# Side-chain requirements of a minibinder for a bacterial universal stress protein

The target is a bacterial universal stress protein.

Target sequence: MRILVALDQSPFATKVLEKALLLAKHQTAALTIMTVAEDFMDIGDYMDTTAVTDKLFQAAKKAAEGYAAKAKAAEVEASVVVEQGVSPANLIISQAESGKFDLIVMGHQGKSGLSRFLIGSVASRVVSHAPCSVLVIR

Starting binder sequence: LSRFNLREIEVEGKTYRAPILTPPPDEILEVSITEDGKFLRVYFIQYEDGEPDEFEIFFPISYLQ

Structure prediction before any mutation:
Amino acid sequence: MRILVALDQSPFATKVLEKALLLAKHQTAALTIMTVAEDFMDIGDYMDTTAVTDKLFQAAKKAAEGYAAKAKAAEVEASVVVEQGVSPANLIISQAESGKFDLIVMGHQGKSGLSRFLIGSVASRVVSHAPCSVLVIR
Amino acid sequence: LSRFNLREIEVEGKTYRAPILTPPPDEILEVSITEDGKFLRVYFIQYEDGEPDEFEIFFPISYLQ
């Protein structure tokens, strides 16, 4: 069984990772930690977004180092992928397809965290197009 | 999740075979089919140290055949 856990750098990402680690142990699953950051390259011709985009990628990279350390401390062997793109949902879906994952694990809310009562647009899009099972942590 | 045993459940008057979750849910709140008909959705709670954690799992209908 192959599990892909998709994380951003929101405070909720820690809970998502902890649940994914417990699940990977229980299922004796191969875990891949995917840290995703947004990119604004699709509007770069209209405005310079390079500084913001680079800052978001460095934050995702730093968060991935922390997530890898948590997996190691929990004695879970995990692969780590850091991705950036204009559509985090499309990145997650593509990773699940190419890696032949059996389960995507993700949070119900993204980086905004402003609405705890609504499913995030990233999670909704991933569910709608997933090539495998999806577990959403609330 | 292919490691789960299956049990019969009824959703909207039709019978489906659903995976038995491990660890099992403490409370199943809803079982439904997604609007596009592609997934079985199970909304459930598990308690950890007395704290309720909420989950939604979506199984492709092809897993249930």
């Amino acid at each position: 069984m192959r599990i892909l856990v998709a994380l951003d750098q929101s405070p909720f990402a820690t809970k998502v990772l902890e649940k994914a680690l417990l699940l990977a142990k229980h299922q004796t699953a191969a875990l891949t930690i995917m840290t995703v950051a947004e990119d604004f390259m699709d509007i770069g011709d209209y405005m310079d977004t390079t500084a913001v985009t680079d800052k978001l990628f460095q934050a995702a990279k730093k968060a991935a180092e922390g997530y890898a350390a948590k997996a190691k401390a929990a004695e879970v062997e995990a692969s780590v992928v850091v991705e950036q793109g204009v559509s985090p949902a499309n990145l997650i879906i593509s990773q699940a397809e190419s890696g032949k994952f059996d389960l995507i694990v993700m949070g119900h809310q993204g980086k905004s965290g402003l609405s705890r009562f609504l499913i995030g647009s990233v999670a909704s899009r991933v569910v709608s197009h997933a090539p495998c099972s999806v577990l959403v942590i609330r | 999740l292919s490691r789960f045993n299956l049990r019969e459940i009824e959703v909207e008057g039709k019978t489906y075979r659903a995976p038995i979750l491990t660890p099992p849910p403490d409370e199943i709140l809803e079982v439904s089919i997604t609007e596009d008909g592609k997934f079985l959705r199970v909304y459930f709670i598990q308690y950890e140290d007395g704290e309720p954690d909420e989950f939604e799992i979506f199984f492709p209908i092809s897993y249930l055949q």

All structures and outcomes described here are computed predictions, and none has been tested by experiment.

## The binder's fifth strand

Variant F55W is predicted to be strongly destabilizing for binding relative to the starting design. F55, on the binder's fifth strand, lies against the target's helical K19 and against L135 and I137 of its final strand. With tryptophan, no reliable bound arrangement emerges. The larger ring system may not fit between helix and strand.

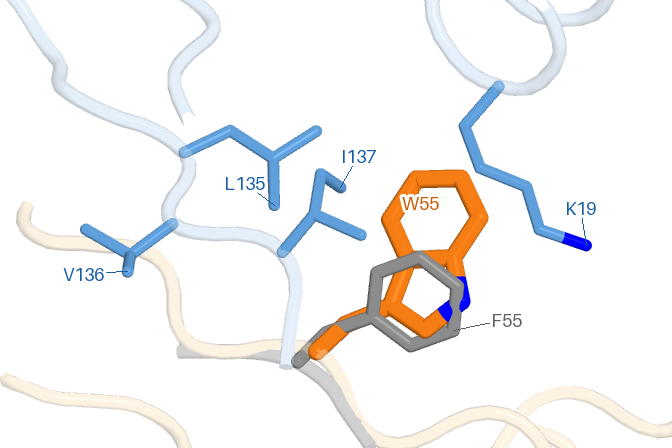
F55W beside target K19, L135, V136 and I137, with the old side chain in gray, the new one in orange and target residues in blue. Only one of the repeated predictions is pictured each time, with dashes for its possible hydrogen bonds; the text follows the consensus of the predictions, so the two can differ.

Looking at F58L, the predicted binding verdict is strongly unfavorable. Binder F58 covers target V127, V134 and V136, while its backbone hydrogen-bonds to that of V134. The leucine variant cannot be placed on the target with confidence. Leucine is also hydrophobic, so this valine patch probably needs the reach and flat face of a ring.

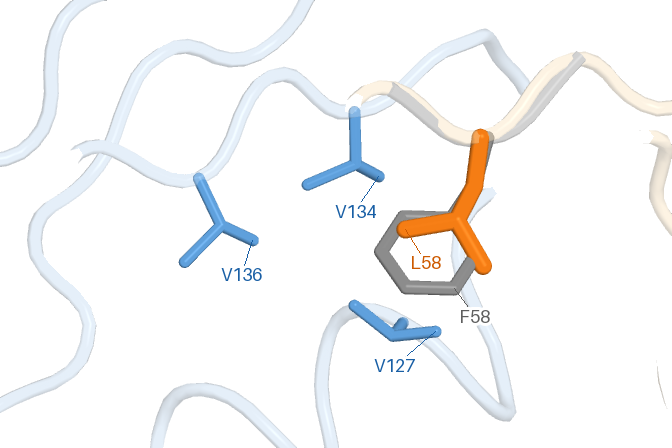
F58L with target V127, V134 and V136.

The F55V substitution is expected to reduce affinity. The phenylalanine's contacts with target K19, L135 and I137 again give way to an uncertain complex. Valine may be too short to span these residues, and the tryptophan result suggests that the site is selective about size in both directions.

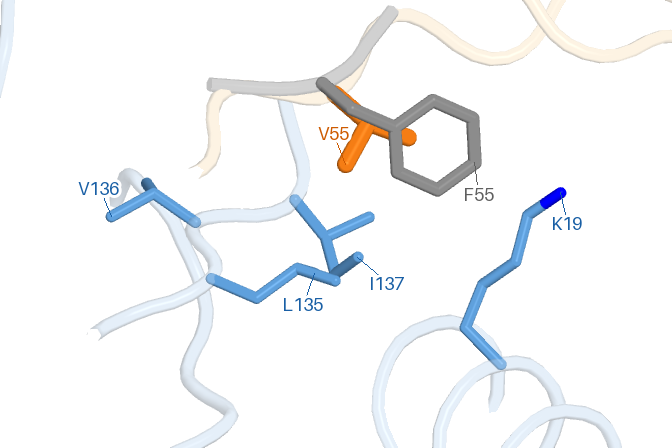
F55V with target K19, L135, V136 and I137.

Variant I57A is modelled as neutral for binding. Binder I57 rests against target L135, whereas alanine only grazes V134 and L135. Side chains alternate sides along a strand, and position 57 shares a face with F55, yet its own bulk appears dispensable. The starting design remains the best design so far.

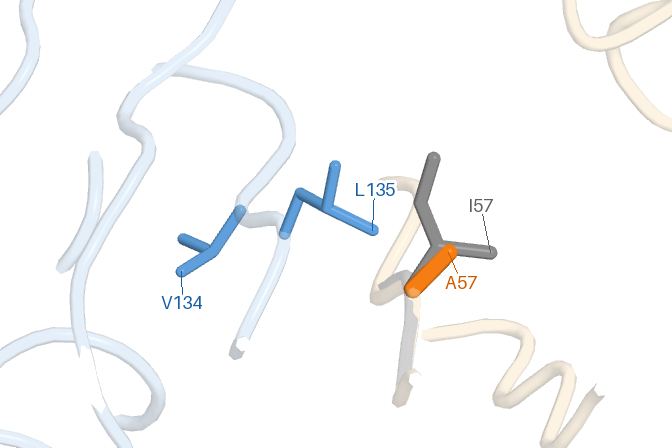
I57A with target V134 and L135.

## The flanks of the paired strands and the N-terminus

For F39L, the predicted verdict is neutral. F39, on the binder's fourth strand, only brushes target V127, A130 and C132, while leucine settles against V127. Binder E56 gains contact with target R138 and binder F59 with target S133, but binder F58 loses its side-chain contact with target V134. These shifts may offset one another.

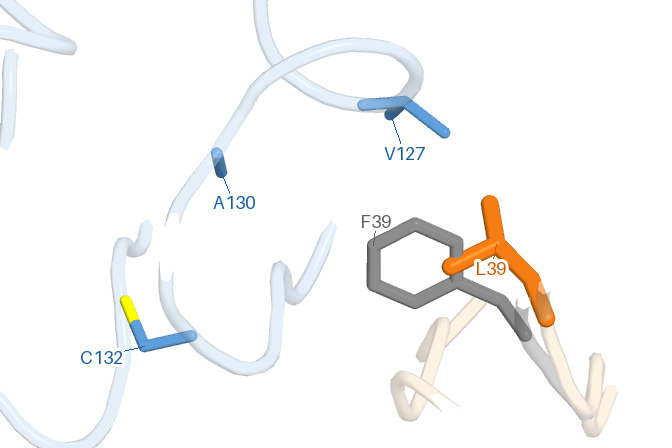
F39L with target V127, A130 and C132.

The L1M substitution leaves computed affinity essentially unchanged. Neither side chain makes lasting contact with the target from the binder's N-terminal loop, so exchanging one hydrophobic residue for another has little to act on.

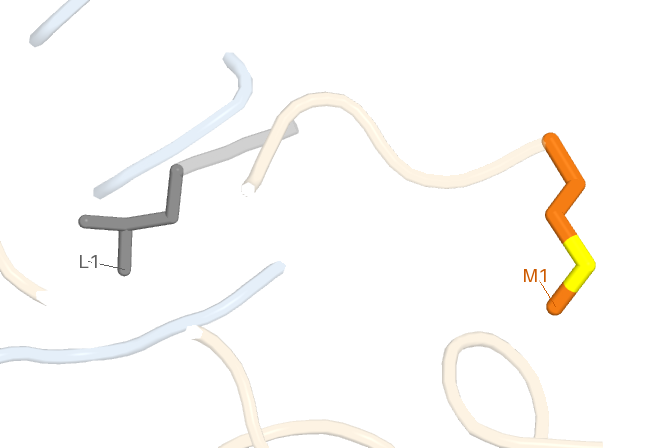
L1M, with the old binder laid onto the new pose and no target residue near enough to draw.

Variant D53Y is predicted to be neutral for binding. D53, on the binder's fifth strand, forms salt bridges with target K15 and K19, whereas tyrosine simply leans against K15. Binder E48 also loses its salt bridge to K19, and binder F55 its contact with target L135. In exchange, binder Q46 hydrogen-bonds to K19 and binder E56 lies against target R138. Acidic residues suit these lysines, but other contacts can apparently stand in for the charge pairs.

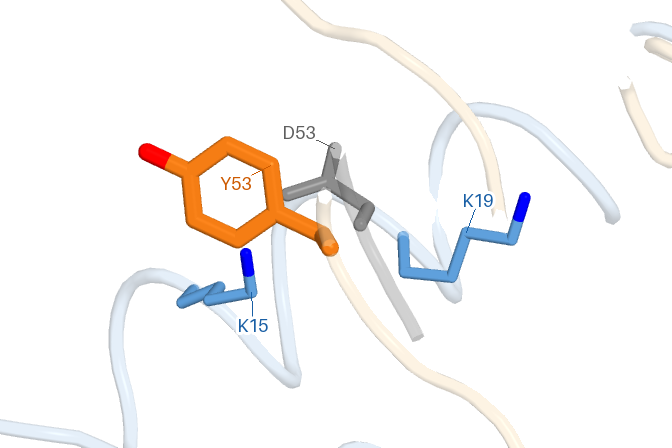
D53Y with target K15 and K19.

With F39V, the modelled verdict is neutral. Valine keeps only a faint contact with target V127, and the binder's E56 and F59 gain the same contacts as with leucine. Position 39 thus seems to tolerate hydrophobic side chains of quite different sizes.

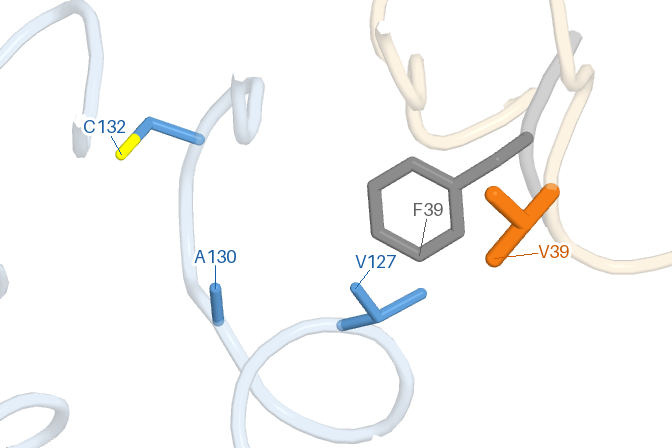
F39V with target V127, A130 and C132.

The Y43F substitution is expected to have little effect on affinity. On the binder's fourth strand, tyrosine skims target R138, and phenylalanine sits more firmly against it. The hydroxyl appears unnecessary, but the closer contact brings no evident benefit.

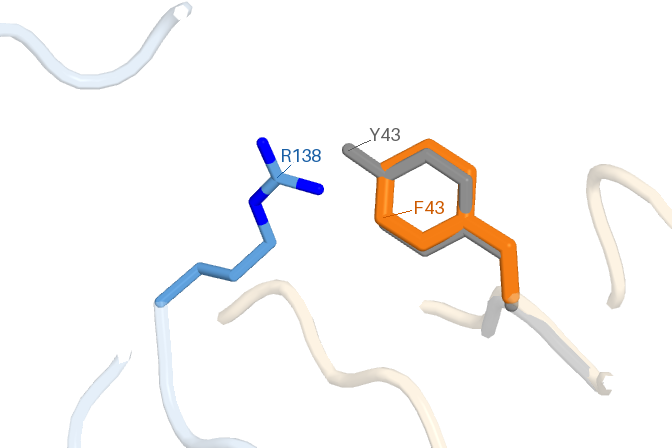
Y43F with target R138.

The variant combining D53E and F55W is predicted to be destabilizing for binding. Before the edits, binder D53 pairs with target K15 and K19, and binder F55 touches target K19, L135 and I137. Afterwards the binding geometry is unresolved. Glutamate preserves the charge and F55W is unfavorable alone, so tryptophan is the likelier cause, although D53E is never examined separately. The starting design is still the best design so far.

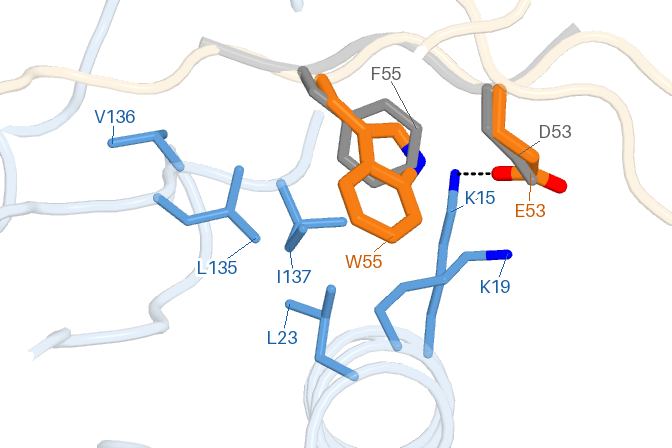
D53E and F55W with target K15, K19, L23, L135, V136 and I137.

## The binder's loops and the target's helices

Looking at D36N, the predicted binding verdict is favorable, and the edit is carried forward. Position 36 lies in a binder loop beside the target's helical S128. The edit replaces a charged carboxylate with a neutral amide that can donate hydrogen bonds. Both residues touch S128 only lightly, however, so the contacts do not explain the gain.

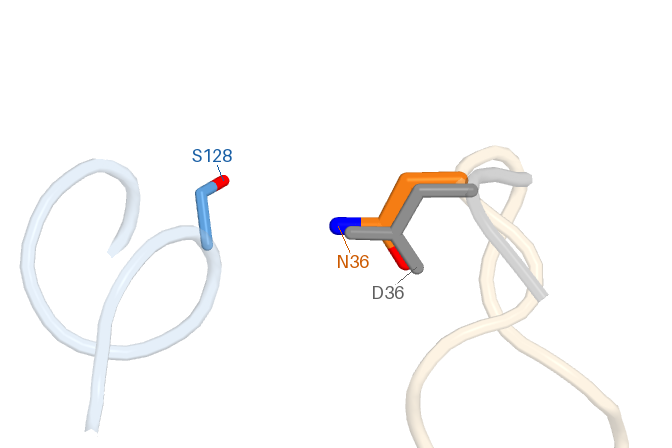
D36N with target S128.

The T22E substitution is predicted to enhance affinity, and it joins D36N in the best design so far. Binder T22, in a loop, makes a backbone hydrogen bond to target Q27, whereas glutamate has no persistent partner on the target. Binder R3 now hydrogen-bonds to the backbone of target H26 and lies against Q27, while binder F4 makes a backbone hydrogen bond to Q27. Contacts between binder P23 and target H26, and between binder F44 and target L135, disappear. The benefit may be indirect, arising from a rearrangement of the binder's loops.

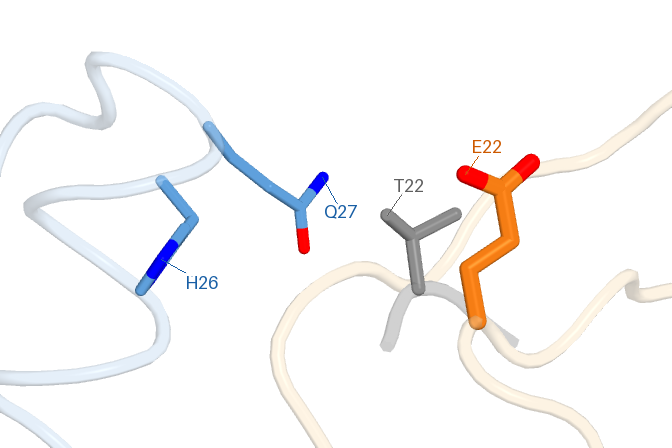
T22E with target H26 and Q27.

The variant carrying R3H and F58L is computed to be destabilizing for binding, and neither edit is kept. Histidine preserves the arginine's interactions with target H26 and Q27 and adds side-chain contact with H26. Leucine retains target V127 and V134, including the backbone hydrogen bond, but no longer reaches V136. Binder D53 also loses its close packing with target K19. The edits are not separated here, but incomplete coverage of the valines would agree with the earlier F58L result.

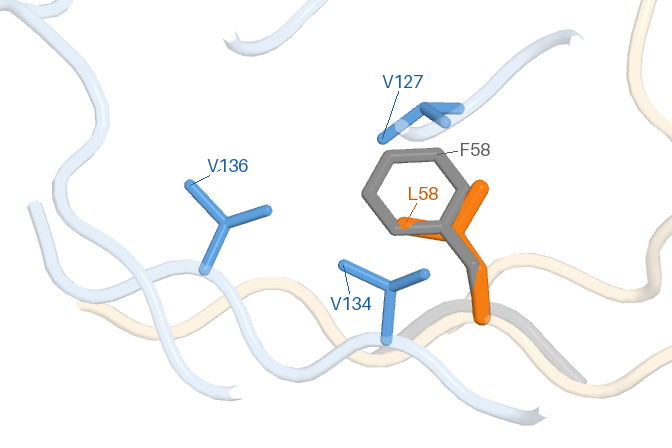
F58L with target V127, V134 and V136.

## The target's final strand and neighboring helix

For F44Y together with Y63N, the predicted verdict is favorable, and both edits enter the best design so far. On the binder's fourth strand, tyrosine restores the contact with target L135 that F44 loses in the T22E variant. Near the binder's C-terminus, asparagine gives up the slight contacts of Y63 with target P131, C132 and S133. Binder R3 and F4 also release target H26 and Q27. Renewed coverage of L135 is a plausible contributor, but neither edit can be credited individually.

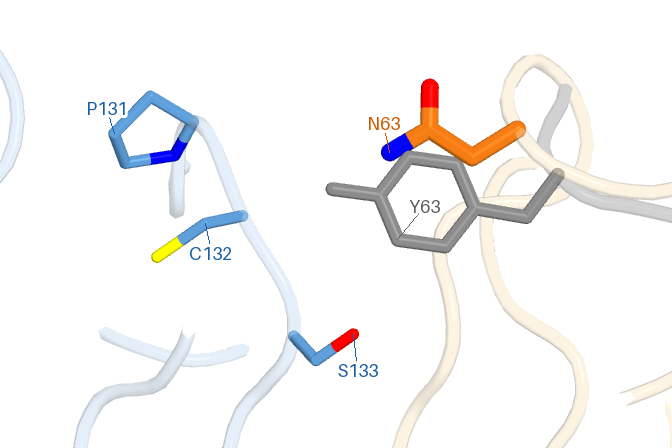
Y63N with target P131, C132 and S133.

The Y44G substitution is predicted to reduce affinity sharply, so tyrosine stays. Glycine cannot reach target L135, and binder F55 loses its contacts with target K19 and I137. A ring at position 44, whether phenylalanine or tyrosine, probably helps hold F55 in place. Glycine's flexibility may also weaken the binder's sheet.

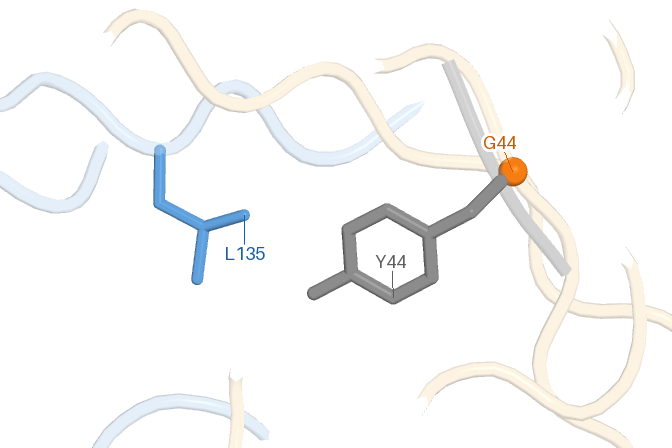
Y44G with target L135.

Variant I20F is modelled as stabilizing for binding and becomes the best design so far. Neither residue at this position on the binder's second strand engages the target consistently. However, neighboring L21 now meets target M1 and Q27, and binder R3 forms a backbone hydrogen bond to Q27. The larger ring may alter packing within the binder and bring these loops toward the target.

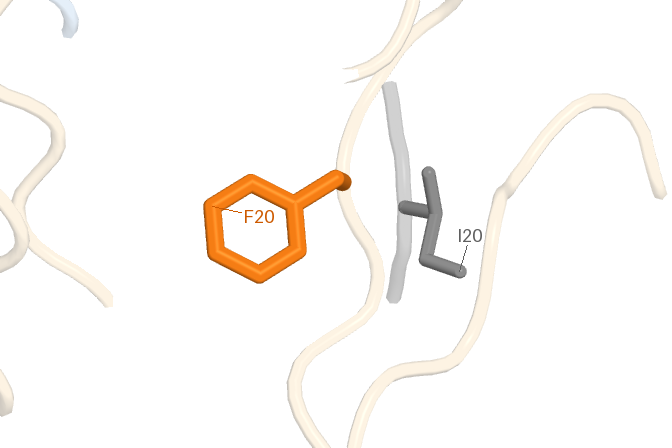
I20F, with no target residue near enough to draw.

Looking at R3Q combined with F55Q, the predicted binding verdict is unfavorable, and both edits are discarded. Glutamine at position 3 keeps the hydrogen bond to target Q27, as expected for a backbone interaction. At position 55, firm contact with target K19, L135 and I137 fades to glancing contact with these residues and V136. A polar amide suits this largely hydrophobic site poorly, making F55Q the more probable cause, although the pair does not isolate it.

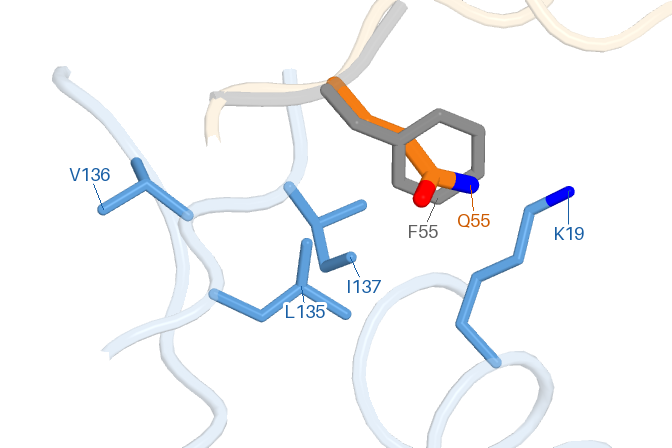
F55Q with target K19, L135, V136 and I137.

## The complete interface

The best design overall carries I20F, T22E, D36N, F44Y and Y63N. It is predicted to bind far better than the starting design, and its interface is modelled with confidence. In this complex, binder N36 hydrogen-bonds to the backbone of target S128, and binder L21 rests against target M1, L23 and Q27.

Final binder sequence: LSRFNLREIEVEGKTYRAPFLEPPPDEILEVSITENGKFLRVYYIQYEDGEPDEFEIFFPISNLQ

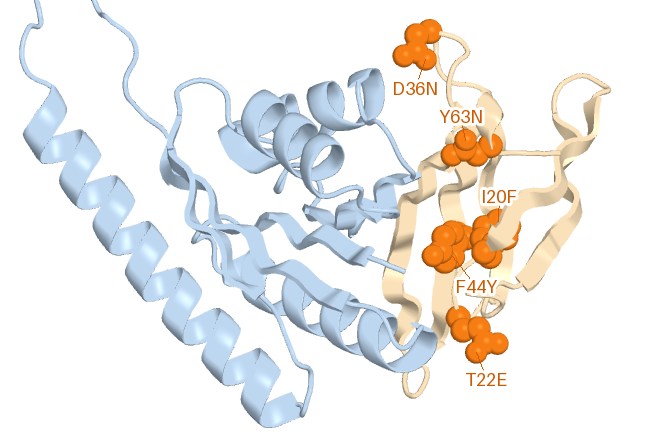
The whole final complex, with the target in pale blue, the binder in pale orange and side chains that differ from the start as orange spheres.

The predictions favor a binder that pairs a strand with the target's C-terminal segment, with the backbones of binder E54, E56 and F58 bonded to those of target R138, V136 and V134. Three aromatic binder positions appear to carry the interface: phenylalanine at 55 against target K19, L135 and I137, phenylalanine at 58 over target V127, V134 and V136, and a ring such as tyrosine at 44 beside target L135.

Acidic binder residues at 48, 53 and 56 complement target K15, K19 and R138, although the charge at 53 is replaceable. Binder positions 1, 39, 43 and 57 tolerate the edits tried. The models also prefer asparagine at 36, glutamate at 22 and phenylalanine at 20, the last two apparently acting indirectly. They argue against glycine at 44, leucine at 58, and the larger, smaller or polar replacements tried for F55.